Researcher: One loop arginine on this bacterial ASCH domain-containing protein is surrounded by side chains from a 66-residue minibinder.

The target sequence is: MVAYNFKKQFVPLIEAGLKRQTIRAPRKRHTKPGEAIQLYTGMRTRACRKLVNPDPICISVEPLLMNDELGIKLDDRWLSQNALETLAVADGFSDWESCSRFFETVHGLPFQGVLIKWEPQEDNQ

The starting binder is: MSPEFRRFLEQERYVAESRQAGITEDEAAADVLDEFGITAEEYGRIYEEYAPRFESREELFRYASQ

Co-folded model of the target and the binder:
């Protein structure tokens, strides 16, 4: 199962079920639809813990391009301004400006990666 | 060298090599779990035990890559 580590600022949103997506840079292997994923905070520390139990299921992985002037392209389409703001809030930011500033600082723009979405699993009743 | 310290060095060598290939350390560290078959909790314990023995990340990576 692929694991993802989250900065402390996103933890309350993930635990509340309000953030169900993440934007990630390339790595050896990302998750795929139908696969369970592990969501952690504090990786490489004794405070490391899992944020969602049972492990949620990946429902989509979409190519993403982020550009300071043009916004976000998902698959083959640039998002409208309304969709852009909605995605930024869903990702755990106040607005697109805050989101773009975060990604510029951490990765640089333009940024190419993936948008990963998940849904919670019910406990096996 | 203890077996646990050897495992730590192998895990950090993997992170260092992944970083050289353009993967962020955060993403590379998350890959360690599957690559080495350890839990995130175990990795956190091992990391905090051994990483402080080095003065910097770069020193650790140089040592692990020998």
């Amino acid at each position: 199962m692929v694991a993802y580590n989250f900065k402390k600022q996103f933890v309350p949103l993930i635990e509340a079920g309000l953030k169900r997506q993440t934007i990630r840079a390339p790595r050896k292997r990302h998750t795929k639809p139908g696969e369970a994923i592990q969501l952690y905070t504090g990786m490489r520390t004794r405070a490391c813990r899992k944020l969602v139990n049972p492990d949620p299921i990946c429902i989509s992985v979409e190519p993403l391009l982020m550009n300071d002037e043009l916004g976000i392209k998902l698959d083959d389409r640039w998002l409208s301004q309304n969709a852009l703001e909605t995605l930024a809030v869903a990702d755990g930011f106040s607005d697109w400006e805050s989101c773009s500033r975060f990604f510029e600082t951490v990765h640089g723009l333009p940024f190419q990666g993936v948008l990963i979405k998940w849904e919670p699993q019910e406990d096996n009743q | 060298m203890s077996p646990e310290f050897r495992r730590f060095l192998e895990q950090e060598r993997y992170v260092a090599e992944s970083r050289q290939a353009g993967i962020t350390e955060d993403e590379a560290a998350a890959d360690v779990l599957d690559e080495f078959g350890i839990t995130a909790e175990e990795y956190g314990r091992i990391y905090e035990e051994y990483a402080p023995r080095f003065e910097s990340r770069e020193e650790l990576f140089r040592y692990a890559s020998q």

Modeller: That is target R44, part of a basic site that also includes K7, R24, R27, K28 and R46. The binder meets it mainly through helices 2 and 3. However believable they seem, all structures and outcomes here are computed, not measured.

Researcher: What does Y14W+E48S do? Binder Y14, in helix 1, grazes target K28. E48, in helix 3, rests against target T45 and R46, with a salt bridge to R46 and a hydrogen bond to its backbone.

Modeller: The variant ranks lower than the start. W14 has no stable contact, and S48 keeps the R46 packing and hydrogen bond but loses the salt bridge and T45. That loss may matter, though the edits are not separated.

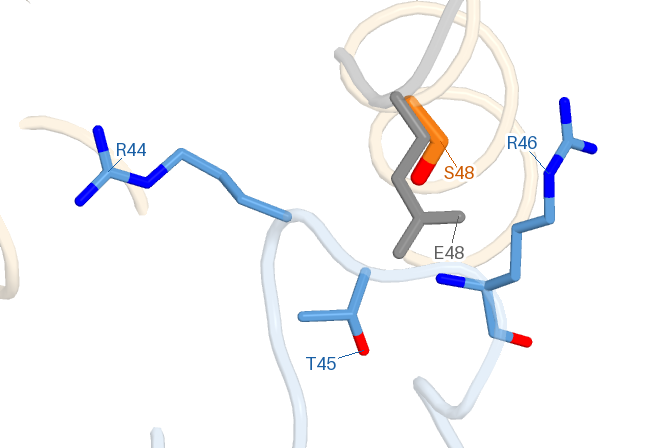
E48S beside target R44, T45 and R46, with the old side chain gray, the new one orange and target residues blue. Throughout, dashed lines are the polar contacts of just the one model drawn; the text goes by what most predictions agree on, which may be fewer bonds.

Researcher: And D31N? Binder D31, in helix 2, forms a salt bridge with target R27.

Modeller: It ranks far lower. N31 still hydrogen-bonds to R27, and other contacts shift. Since asparagine is nearly the same size, the missing charge is the likely cause.

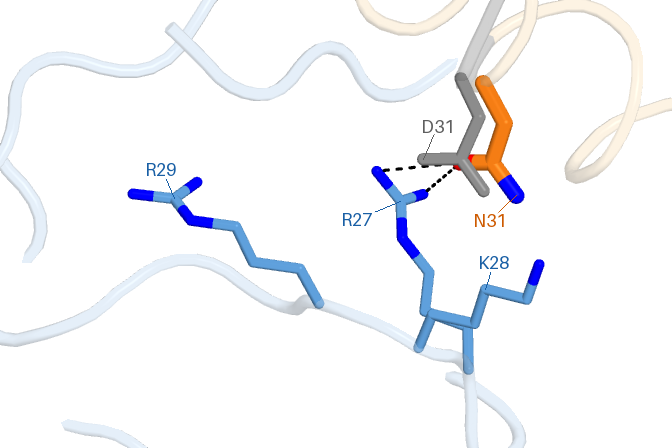
D31N near target R27, K28 and R29.

Researcher: What about D26N+E27K? In helix 2, D26 hydrogen-bonds to target N5, while E27 pairs with target R24 and R27.

Modeller: This ranks far lower, and the binder cannot be placed reliably. Lysine facing arginines would plausibly be repelled, but neutralizing D26 may contribute.

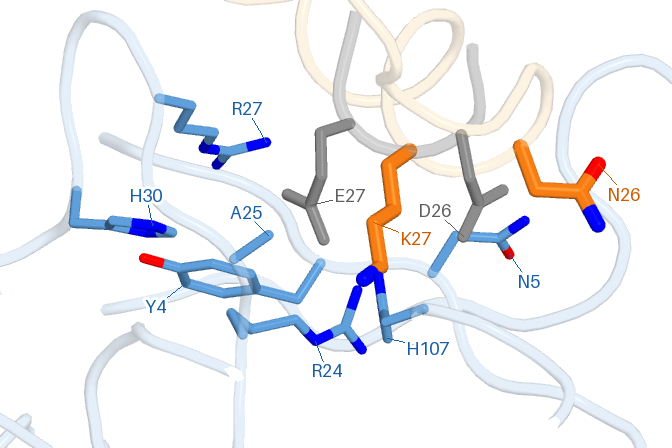
D26N+E27K with target N5, R24 and R27.

Researcher: E27Q+E48D changes the binder glutamates that pair with target R24 and R27, and with R46, respectively. How does it fare?

Modeller: Far lower than the start. Q27 hydrogen-bonds to target R24 and the A3 backbone and touches Y4, but forms no salt bridge. D48 retains only its salt bridge to R46. Either lost charge or lost reach could be responsible.

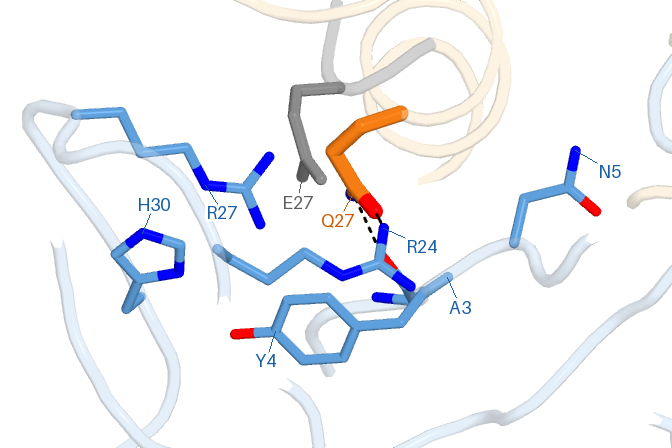
E27Q among target A3, Y4, R24 and R27.

Researcher: Suppose E48W alone replaces the glutamate lying against target T45 and R46?

Modeller: The design ranks far lower. W48 touches T45 and hydrogen-bonds to the target R44 backbone, but lets go of R46. Aromatic bulk seems a poor substitute for that pairing.

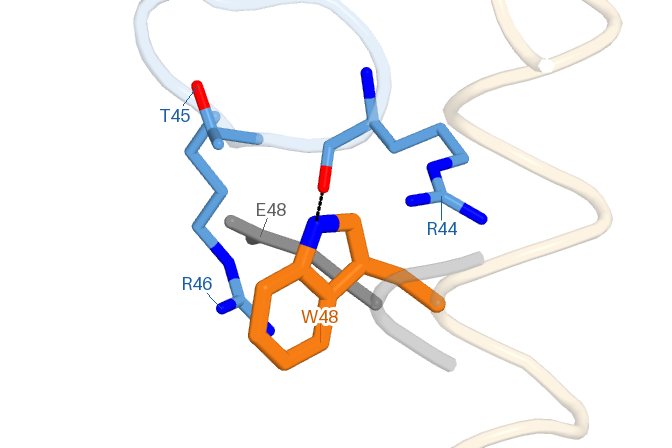
E48W beside target R44, T45 and R46.

Researcher: How about E25D+A30I, in helix 2? E25 forms a salt bridge with target R44, and A30 sits against target A3 and M43.

Modeller: Together they rank lower. D25 only brushes R44, which now pairs with binder D26, and I30 lies against target A3, Y4 and N5. The shorter acid or the bulkier isoleucine may disturb the helix's fit.

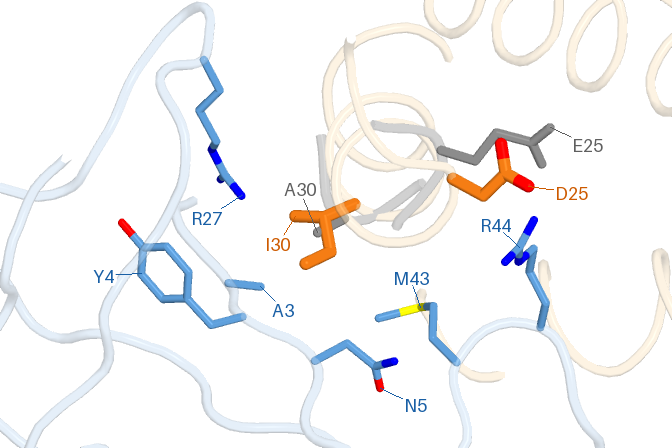
E25D+A30I with target A3, Y4, N5, M43 and R44.

Researcher: And E27D, at the glutamate paired with target R24 and R27?

Modeller: It ranks higher and becomes the best design so far. D27 keeps those salt bridges. Binder E25 now also presses against target R44, and L33 replaces A30 against target M43. Perhaps the shorter acid seats the helix better, although that L33 contact also appears in lower-ranked variants.

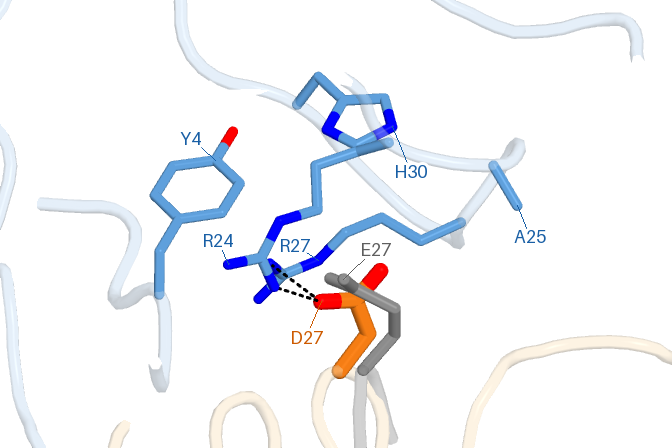
E27D facing target R24 and R27.

Researcher: With D27 carried forward, what does A29P+A30E do? These helix 2 alanines touch target R44 and A3, respectively.

Modeller: The variant ranks far lower, with no trustworthy binding arrangement. Proline may break the helix, or glutamate may not fit where alanine sat.

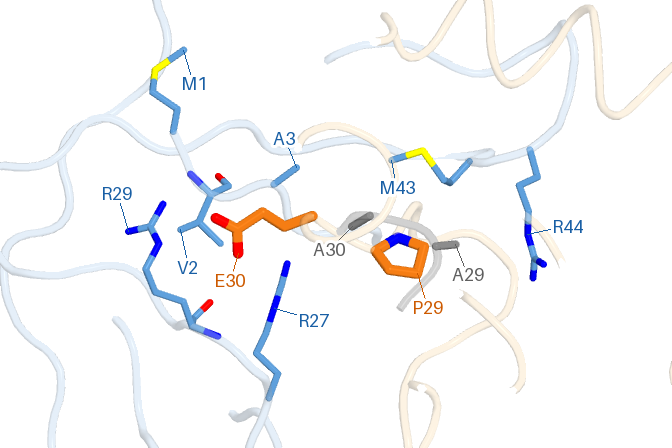
A29P+A30E laid onto the earlier design's pose, near target A3, M43 and R44.

Researcher: What of E12R? In the best design so far, E12 in helix 1 forms a salt bridge with target R44.

Modeller: That ranks far lower, and the binder's position becomes uncertain. Reversing the charge probably turns attraction to R44 into repulsion.

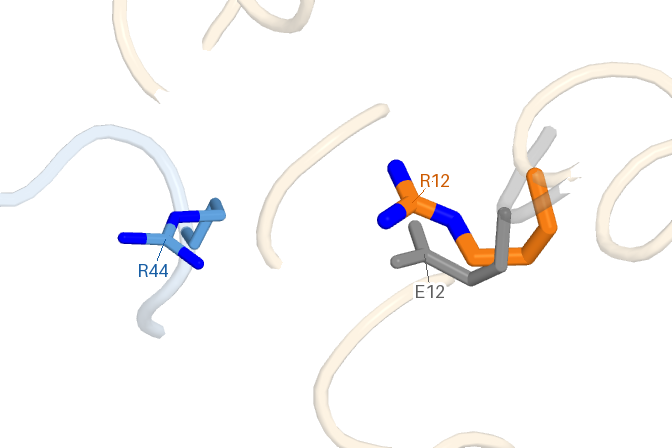
E12R beside target R44.

Researcher: And T24G+E58D? Binder T24, in a loop, skims target A25 and H107. E58, in helix 4, has no lasting target contact.

Modeller: The pair ranks lower. Neither new residue engages the target, binder D26 loses its hydrogen bond to target N5, and E35 loses its salt bridge to target K28. Glycine might loosen the start of helix 2, but E58D cannot be excluded.

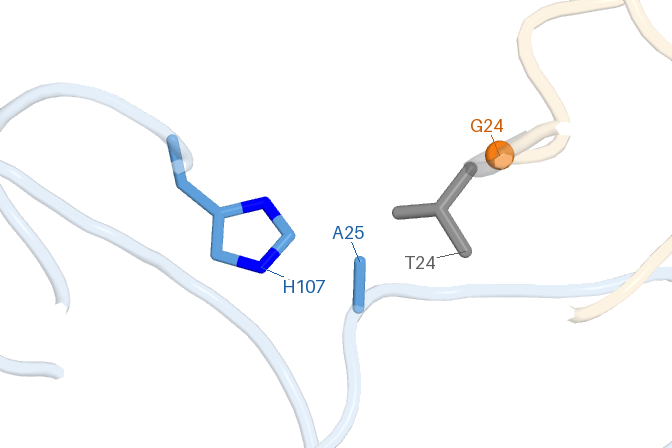
T24G near target A25 and H107.

Researcher: How does E35K+F61L do? E35, in helix 2, pairs with target K28, while F61, in helix 4, makes no consistent target contact.

Modeller: It ranks higher, so both edits join E27D in the best design so far. Neither new side chain holds on to the target, though binder I23 now touches K28. The contacts do not explain the gain, and neither edit alone can be credited.

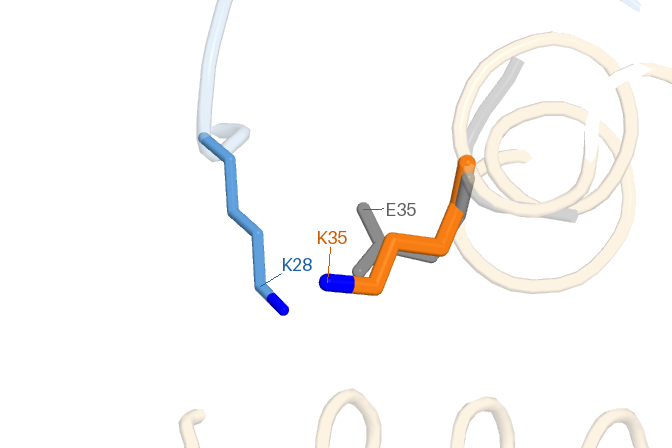
E35K near target K28.

Researcher: What about D26E on that design? Binder D26 now touches and hydrogen-bonds to target N5, and pairs with target K7.

Modeller: This one ranks lower. E26 keeps the K7 salt bridge but loses N5, suggesting that the longer chain misplaces its carboxylate for the hydrogen bond.

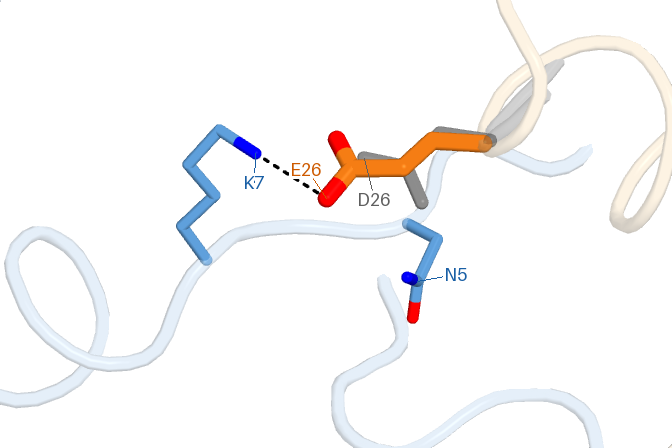
D26E with target N5 and K7.

Researcher: And T39S, at a binder loop position without a stable target contact?

Modeller: The ranking is about the same, so T39 stays. S39 does not engage the target either, which may be why, although binder V15 and Y43 gain contacts with target R44.

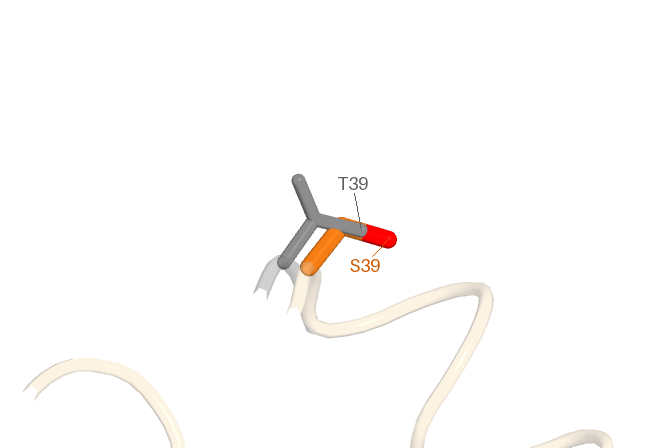
T39S, with no target residue close enough to draw.

Researcher: What does A21E do? A21, in helix 1, has no regular partner on the target.

Modeller: It ranks roughly level and is not kept. E21 forms a salt bridge with target K28, so an extra charge pair there apparently adds little.

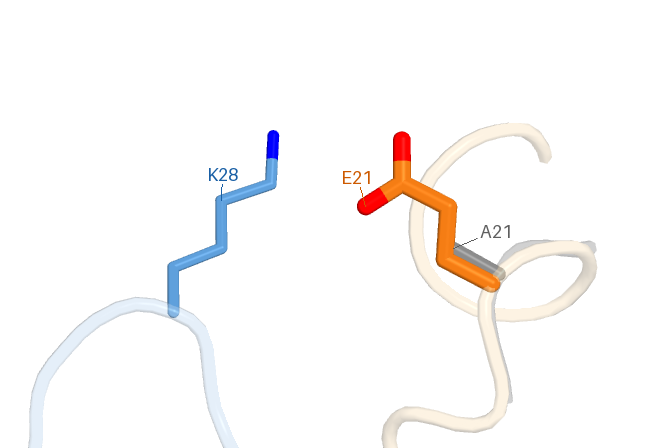
A21E beside target K28.

Researcher: And D26E+K35E? Binder D26 engages target N5 and K7, while K35 has no persistent contact.

Modeller: The combination ranks lower. E26 pairs with K7 and touches N5 without the hydrogen bond, and E35 does not recover its salt bridge. Since D26E alone also ranks lower, it may be enough to explain this.

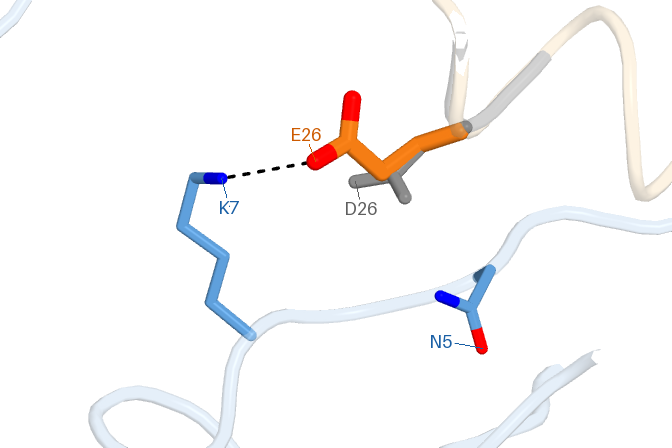
D26E near target N5 and K7.

Researcher: What about Y14E? Binder Y14 now hydrogen-bonds to target K28.

Modeller: It ranks lower, even though E14 forms a salt bridge with K28 and binder A29 and A30 gain contact with target M43. The tyrosine may support the binder's own fold, but the contacts leave the reason open.

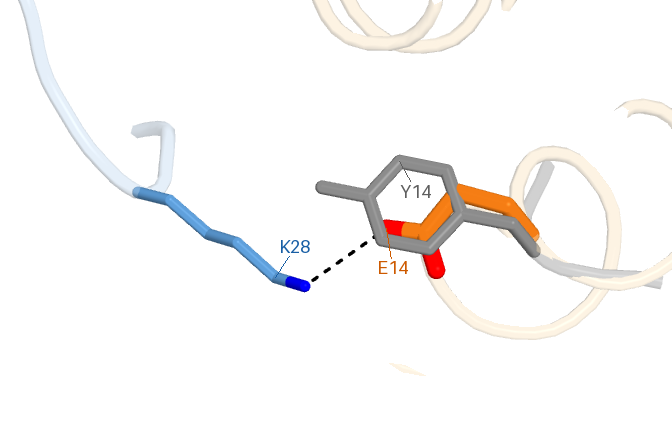
Y14E beside target K28.

Researcher: Which design is best overall?

Modeller: The one carrying E27D+E35K+F61L, which ranks far higher than the start and has a confidently predicted interface.

Its sequence is: MSPEFRRFLEQERYVAESRQAGITEDDAAADVLDKFGITAEEYGRIYEEYAPRFESREELLRYASQ

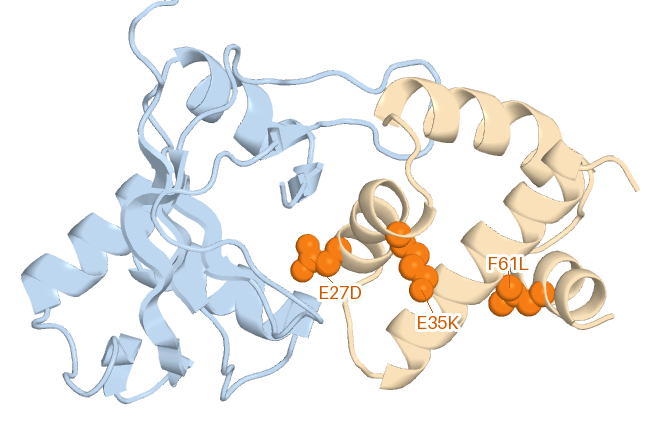
The final complex, with the target pale blue, the binder pale orange and side chains that differ from the start as orange spheres.

Researcher: So what does this target want from a binder?

Modeller: The predictions favor acids of suitable length facing its basic residues. Binder D27 pairs with target R24 and R27, and binder D26 engages target N5 and K7; at both positions aspartate outranks glutamate. Single edits also support binder D31 against target R27, E12 against R44 and E48 against R46, along with tyrosine at binder position 14.

Binder E25, A29, Y43 and Y47 surround target R44, binder A30 meets target A3, and binder L33 and A40 cover the target's Y40 and M43 patch. These look worth keeping, though they are either unedited or changed only in pairs.

The predictions disfavor neutralizing or reversing the acids that face arginines and, less certainly, putting proline or larger side chains at binder positions 29 and 30. Salt bridges to target K28 bring no evident benefit, so where an acid sits appears to matter more than total negative charge.